Designing a Minibinder Against a Bacterial ASCH Domain Protein

The target was a bacterial protein containing an ASCH domain. Its binding site combined an exposed stretch of loop backbone, a group of aromatic side chains and several charged residues.

Target sequence: MTKTTHSSAQALWQGFIQNNPEYKNKPLPVVCYFCDNQLDADTCAQLTVEGIKQATSTSLWWFETYKEPLPQNGDLYIITNWNGQAKAIIQTTKVEQVPFKDITPEYAHIEGEGDKSLDYWKKVHWDYYGREMKAKGSEPTEDMIIVCEYFKTVWK

Starting sequence of the 67-residue binder: DEELSDEELLAALRANFPNGKDAARFLARIEAAGARAYLLSMSDEEFAEFVADFPRLRRVLERVRSQ

Computed backbone of the complex, before any changes:
């Protein structure tokens, strides 16, 4: 990550651990933005700051393809906007695996993007997974498993 | 003189991902290990699978391993 992004994330983290000293010896959490473009990343960061966005959805295909460990309850992340300015610290509260076709309107509302509808959720996530999978010659399916990561904003 | 630093290797890997969050966990593990050390620690089989994940970087990654 850039020096500017690191400094921004470190400053936010220092504020958090001063208020939550049980974390003072923990390493800096993973620093990231949501989505794959500036408009969506900036929008999702603001929704996270506001506590409106309370979930994120990664395909199981990603974890298997790149041999990533699945997320666990209690995991912390520092969320930035597109330009790397740290905006919030989130903590994972629950992780579920759900087929794409079985994602519910209630889950779409919890993720909190757009108009919070299931139709919006399915459209944007199908396109997003398609962009990820294209590099590997794969494509999304209705049966693909979604790793539903619920979170709360714990610092901003 | 023309060897990529760990930071340059990590930047090259990141440039091959269109997403921030999904790539961030993967890249954080590589950054913690040191990108060169991470690549050198793999078995030949693991490396072949890794290079398949980054086809545009094949020549760069193979050059690191040939040291």
């Amino acid at each position: 990550m850039t020096k500017t992004t690191h400094s921004s994330a470190q400053a936010l983290w220092q504020g958090f651990i001063q208020n939550n000293p049980e974390y003072k010896n923990k390493p800096l959490p993973v620093v990231c933005y949501f989505c794959d473009n500036q408009l969506d990343a900036d929008t999702c960061a603001q929704l996270t700051v506001e506590g409106i966005k309370q979930a994120t959805s990664t395909s199981l295909w990603w974890f298997e393809t790149y041999k990533e460990p699945l997320p666990q309850n209690g995991d912390l992340y520092i969320i930035t906007n597109w330009n790397g300015q740290a905006k919030a610290i989130i903590q994972t509260t629950k992780v579920e695996q759900v087929p794409f076709k079985d994602i519910t309107p209630e889950y779409a509302h919890i993720e909190g993007e757009g108009d919070k509808s299931l139709d919006y959720w399915k459209k944007v996530h199908w396109d997003y997974y398609g962009r990820e999978m294209k590099a590997k010659g794969s494509e999304p399916t209705e049966d693909m498993i979604i790793v539903c990561e619920y979170f709360k904003t714990v610092w901003k | 003189d023309e060897e990529l630093s760990d930071e340059e290797l990590l930047a090259a890997l990141r440039a091959n991902f269109p997403n921030g969050k999904d790539a961030a966990r993967f890249l954080a593990r590589i950054e913690a290990a040191g990108a060169r050390a991470y690549l050198l620690s793999m078995s030949d089989e693991e490396f072949a699978e890794f290079v398949a994940d980054f086809p545009r970087l094949r020549r760069v990654l193979e050059r690191v391993r040939s040291q």

All structures and binding outcomes here were computed, not measured. Each design was compared with the best one so far, called the parent.

Initially, binder residues 20 and 21 paired with the target's backbone at Cys35 and Tyr33. The binder's second helix lay against target Trp62, Tyr66 and Tyr77, and its fourth reached target Lys67 and Lys136.

The first design changed Asp1 to Glu, Asp22 to Arg and Arg29 to Ser, and was predicted to destabilize the complex greatly. Binder Asp1 had made no lasting contact, Asp22 had hydrogen bonded to target Thr58 and Tyr128, and Arg29 had paired with target Glu68. No reliable pose emerged to show which edit mattered, and the parent was kept.

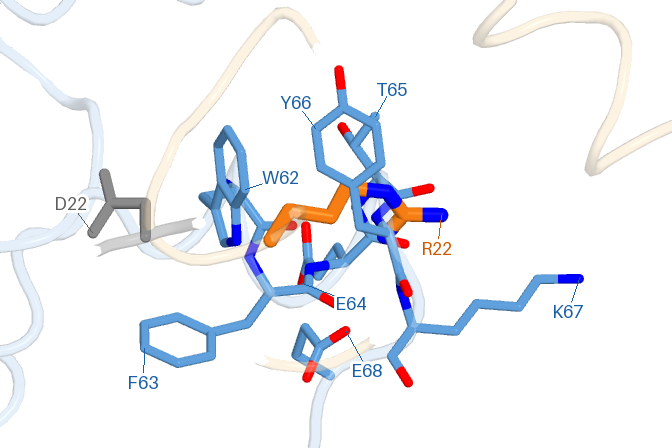
Asp22 to Arg, laid onto the parent's pose near target Trp62, Phe63 and Tyr66, with the old side chain gray, the new one orange and target residues blue. Only one of the repeated predictions is pictured each time, with dashes for its possible hydrogen bonds; some don't hold up in repeat predictions, and the text doesn't count them.

With Gly20 to Asn, the modelled interface bound better. In this binder loop, glycine had offered only a backbone hydrogen bond to target Cys35. Asparagine also bonded to that backbone, while packing on target Tyr33 and hydrogen bonding to Tyr128. Neighboring binder Asn19 gained bonds to target Val31 and Tyr33. A better anchored loop probably outweighed losses elsewhere, and this design became the parent.

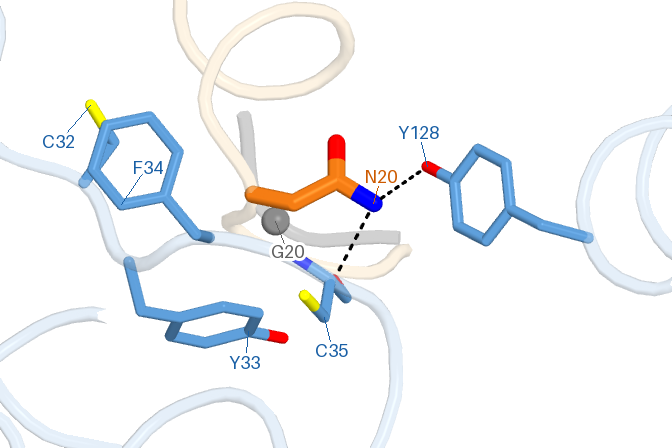
Gly20 to Asn beside target Tyr33, Cys35 and Tyr128.

For Asn19 to Phe, predicted affinity declined sharply. The ring packed against target Met1, Val31, Cys32 and Tyr33, but the hydrogen bond to Val31 and the backbone pairing with Tyr33 disappeared. Greasy contact apparently could not replace polar bonds to exposed backbone, and the edit was dropped.

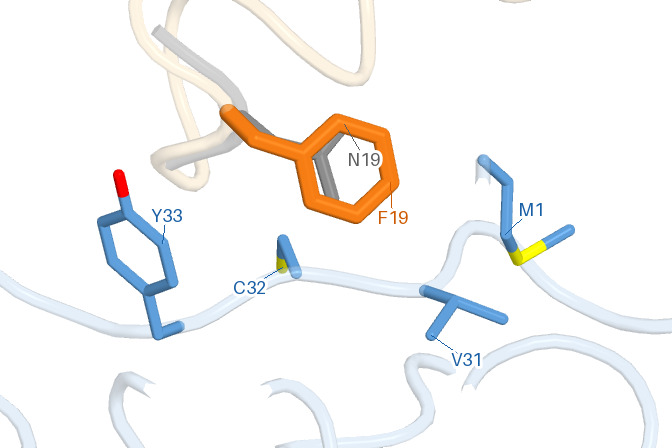
Asn19 to Phe among target Met1, Val31, Cys32 and Tyr33.

When the binder took on Arg29 to Glu, its predicted engagement was severely impaired. From the second helix, arginine had bonded to the backbone of target Tyr66 and Lys67 and formed a salt bridge with Glu68. The variant had no dependable pose, plausibly because two negative charges now faced each other. The parent stood.

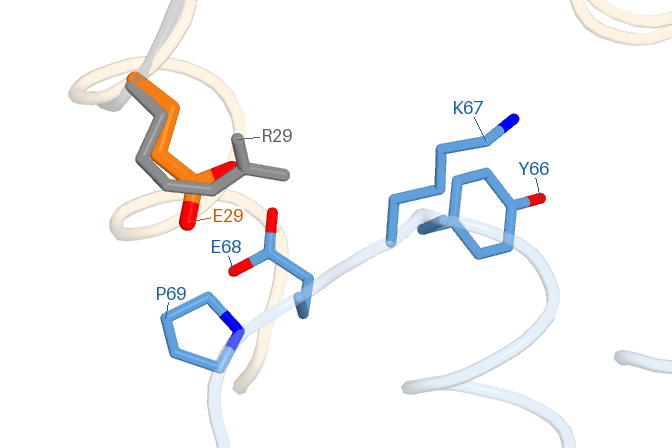
Arg29 to Glu, laid onto the parent's pose near target Tyr66, Lys67, Glu68 and Pro69.

Phe26 to Tyr appeared to compromise binding in the model and was discarded. Both rings packed on target Tyr66 and Glu68, so the contacts offered little explanation. The added hydroxyl found no hydrogen bond partner on the target and may have been costly to bury.

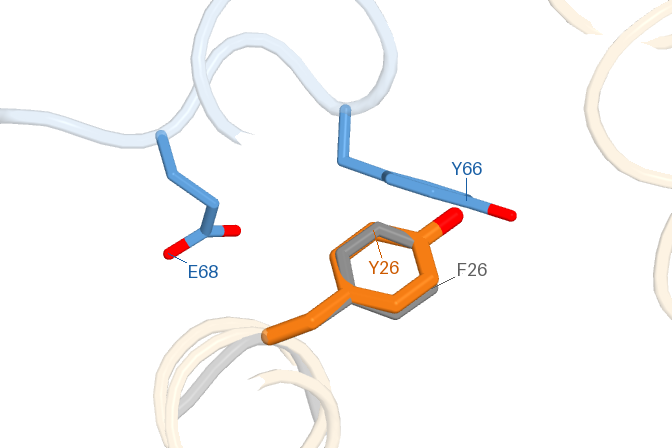
Phe26 to Tyr against target Tyr66 and Glu68.

Combining Phe17 to Tyr, Ala24 to Phe and Arg29 to Tyr brought a large predicted loss of affinity. Binder Phe17 had rested on target Trp62, Ala24 had grazed target residues 30 to 32, and Arg29 had paired with target Glu68. Crowding was possible, but no pose could be assigned with confidence. None of the edits was kept.

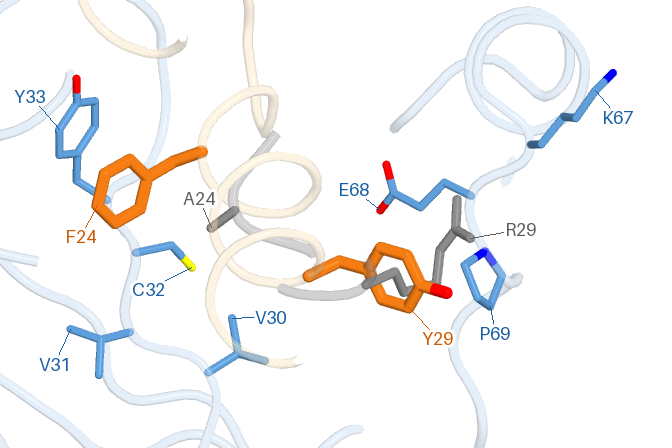
Arg29 to Tyr and Ala24 to Phe near target Val30 to Tyr33 and Lys67 to Pro69.

Arg29 to Lys was predicted to destabilize the complex. Lysine kept the backbone bonds to target Tyr66 and Lys67 but lost the Glu68 salt bridge and the packing on Glu68 and Pro69. Positive charge alone apparently did not reproduce arginine's broad, flat contact, so arginine stayed.

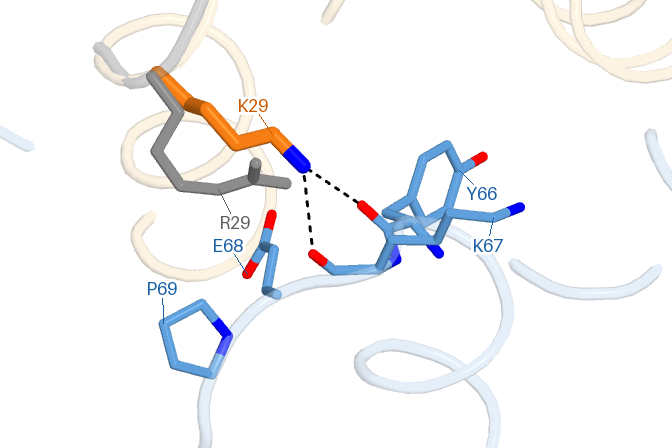
Arg29 to Lys beside target Tyr66, Lys67, Glu68 and Pro69.

With Glu46 to Asp and Glu49 to Ala, the interface was computed to bind better. On the fourth helix, Glu46 had only brushed target Lys67, whereas the shorter aspartate formed a salt bridge with it. Position 49 went from a backbone hydrogen bond with target Lys136 to a light touch. The new charge pair may have helped, although neither edit was tested alone. Both were carried forward.

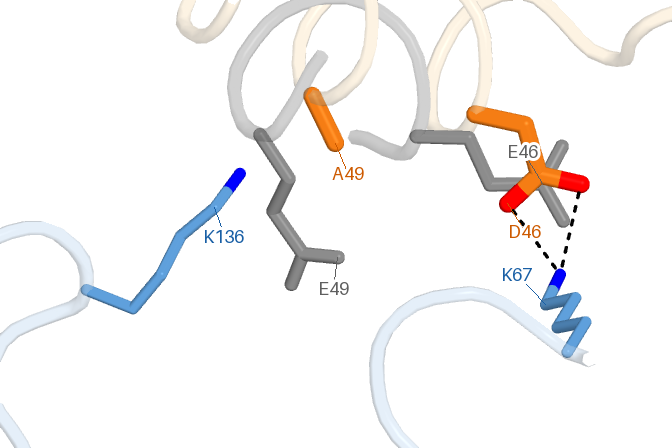
Glu49 to Ala and Glu46 to Asp near target Lys67 and Lys136.

For Phe17 to His with Asp53 to Leu, predicted affinity fell steeply. Binder Phe17 had packed on target Trp62 and Tyr66, while Asp53 had bonded to target Tyr66 and Lys136. Making a hydrophobic contact polar and a charged one hydrophobic probably mismatched the surface. No credible pose remained, and the parent was retained.

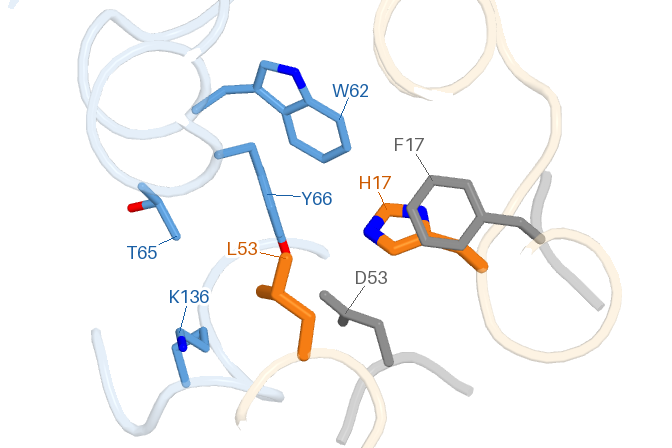
Phe17 to His and Asp53 to Leu near target Trp62, Tyr66 and Lys136.

With Arg14 to Glu and Arg25 to Gln, engagement was expected to be badly impaired. Position 14, in the first helix, went from grazing target Met1 to bonding with its backbone. Binder Arg25 had packed on target Tyr77 and hydrogen bonded to it and to the Pro69 backbone, whereas glutamine merely rested on Pro69. That shorter reach was a plausible, unproven cause, and both edits were dropped.

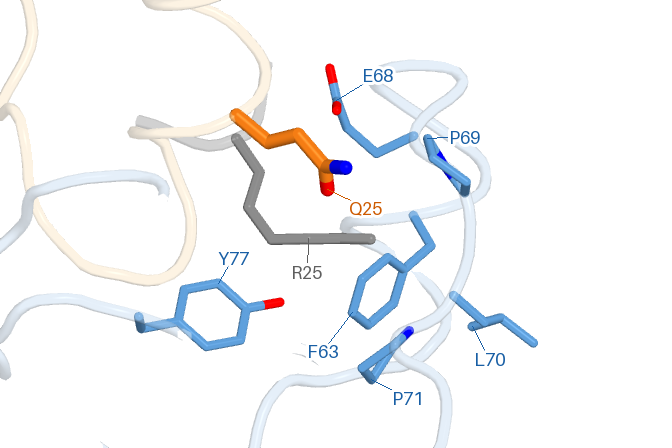
Arg25 to Gln near target Phe63, Pro69 and Tyr77.

Together, Lys21 to Ile, Asp22 to Lys and Arg29 to Ser appeared to boost computed binding. Isoleucine gave up a salt bridge to target Glu149 but kept the backbone pairing with Tyr33 and packed on Cys32, Phe34 and Tyr77. Binder Asp22 had sat close to the like-charged target Glu132; lysine formed a salt bridge there and bonded to Tyr128. Serine touched only target Pro69, while binder Arg25 spread onto target Phe63, Glu68 and Pro71. Better matched charge and packing may have offset the lost arginine. All three edits entered the new parent.

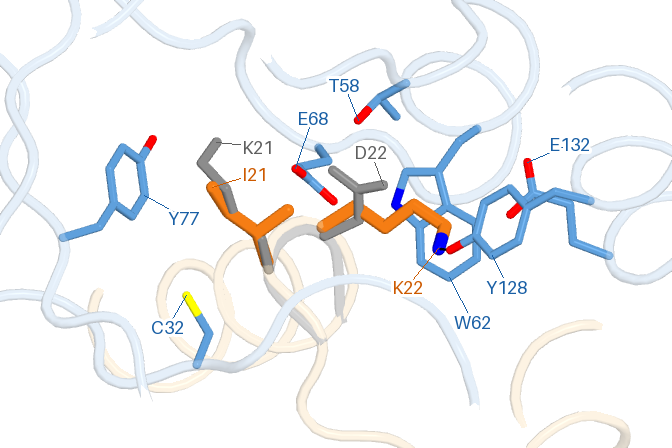
Lys21 to Ile and Asp22 to Lys near target Cys32, Trp62, Tyr77, Tyr128 and Glu132.

Phe17 to Leu gave a predicted loss of affinity and was not kept. Leucine lost the ring's hold on target Trp62 and Tyr66, and binder Asn19 and Asn20 lost bonds to the target's backbone. The aromatic ring therefore seemed to help position the whole loop.

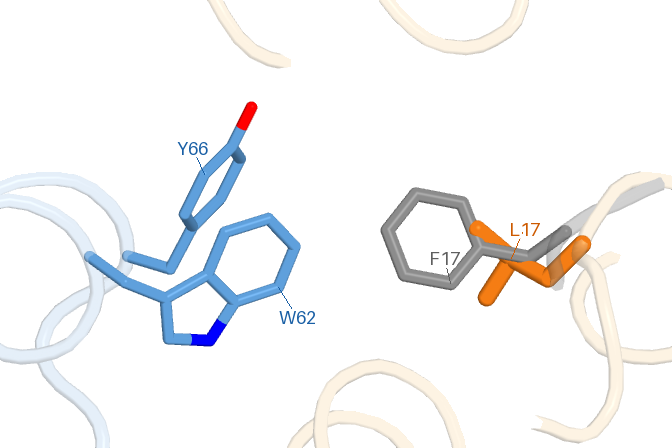
Phe17 to Leu near target Trp62 and Tyr66.

Ile21 to Phe, Lys22 to Arg and Asp53 to Asn were predicted to destabilize the complex strongly. Phenylalanine added packing on target Thr56. Arginine kept the salt bridge to target Glu132 but bonded to Ser57 and Thr58 instead of Tyr128. Neutral Asn53 lost the bonds to target Tyr66 and Lys136. Blame could not be apportioned, and the parent remained.

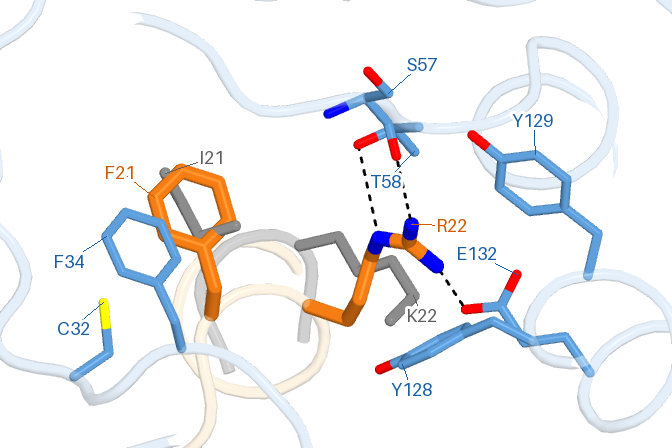
Lys22 to Arg and Ile21 to Phe near target Cys32, Phe34, Thr58 and Glu132.

With Ile21 to Ser, Ala23 to Gly and Ala24 to Phe, the modelled interface bound far worse, and no trustworthy pose was found. Serine and glycine removed side chain bulk that had packed on target Phe34 and Trp62, respectively, while phenylalanine may have crowded target residues 30 to 32. The set was discarded.

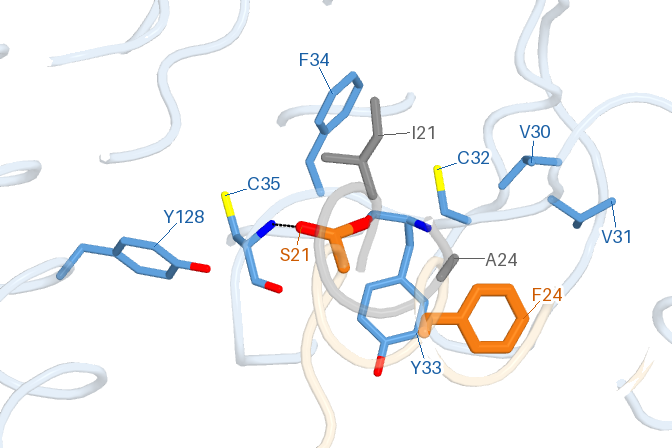
Ile21 to Ser and Ala24 to Phe along target Val30 to Cys35.

For Phe17 to Trp, Asn20 to Leu and Phe26 to Ile, predicted affinity dropped heavily. The edits replaced the binder rings lying on target Tyr66 and the amide at the target's Cys35 backbone. Without a reliable pose their effects could not be separated, and the parent was kept.

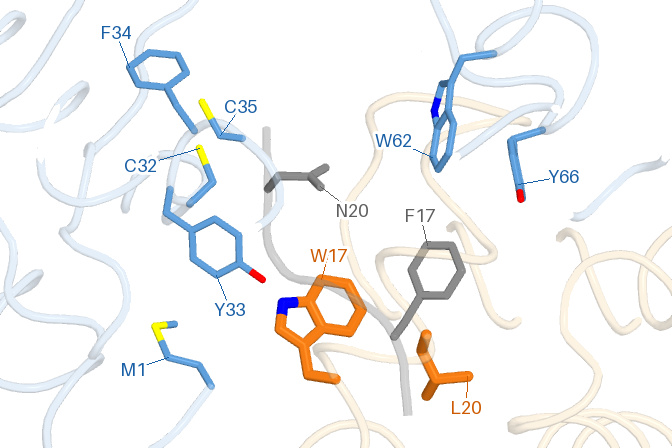
Asn20 to Leu and Phe17 to Trp, laid onto the parent's pose near target Tyr33, Cys35, Trp62 and Tyr66.

When the binder took on Asn20 to Met, Lys22 to Gly and Ala24 to Tyr, its predicted engagement was greatly impaired. Methionine lacked the amide suited to the target's Cys35 backbone, glycine could not reach target Glu132, and tyrosine added bulk near target Val31. Any of these might have explained the absence of a convincing pose. The parent was unchanged.

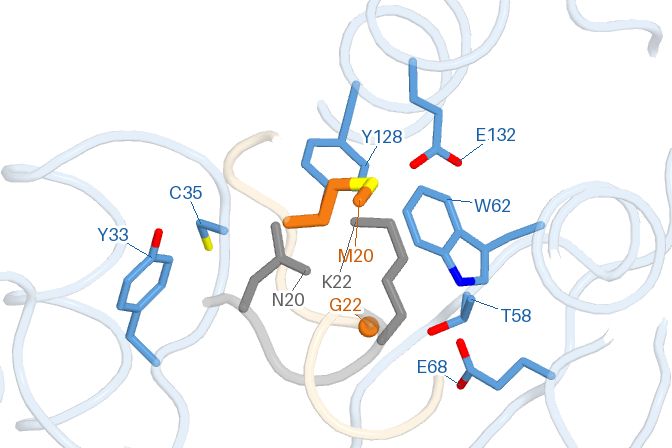
Asn20 to Met and Lys22 to Gly, laid onto the parent's pose near target Cys35, Tyr128 and Glu132.

The best design thus carried Gly20 to Asn, Lys21 to Ile, Asp22 to Lys, Arg29 to Ser, Glu46 to Asp and Glu49 to Ala. It was predicted to bind far better than the start, with a confidently modelled interface.

Final sequence: DEELSDEELLAALRANFPNNIKAARFLASIEAAGARAYLLSMSDEDFAAFVADFPRLRRVLERVRSQ

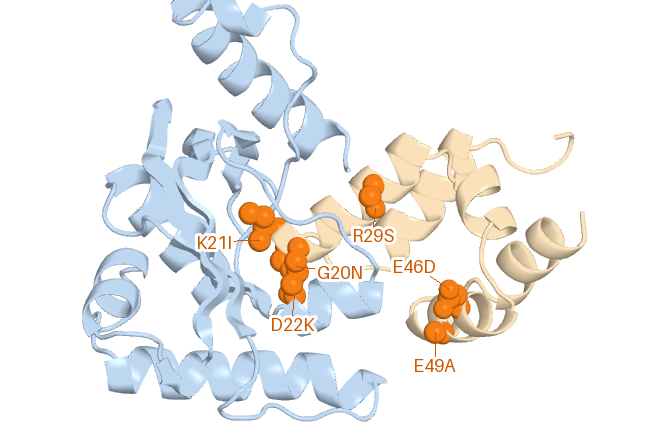
The final complex, with the target pale blue, the binder pale orange and side chains that differ from the start as orange spheres.

Overall, the predictions favored asparagines at binder positions 19 and 20 to hydrogen bond with the target's loop from Val31 to Cys35, and phenylalanines at 17 and 26 against target Tyr66, with Phe17 also on Trp62. Evidence from combined edits favored hydrophobic Ile21 near target Phe34, Lys22 opposite target Glu132, Arg25 along target Tyr77, and aspartates at 46 and 53 facing target Lys67 and Lys136. Position 29 depended on context: arginine outperformed lysine and glutamate, yet serine served alongside Ile21 and Lys22. The predictions argued against negative charge at 29, phenylalanine at 19, leucine at 17 and tyrosine at 26, and, less conclusively, against arginine at 22 or a large ring at 24.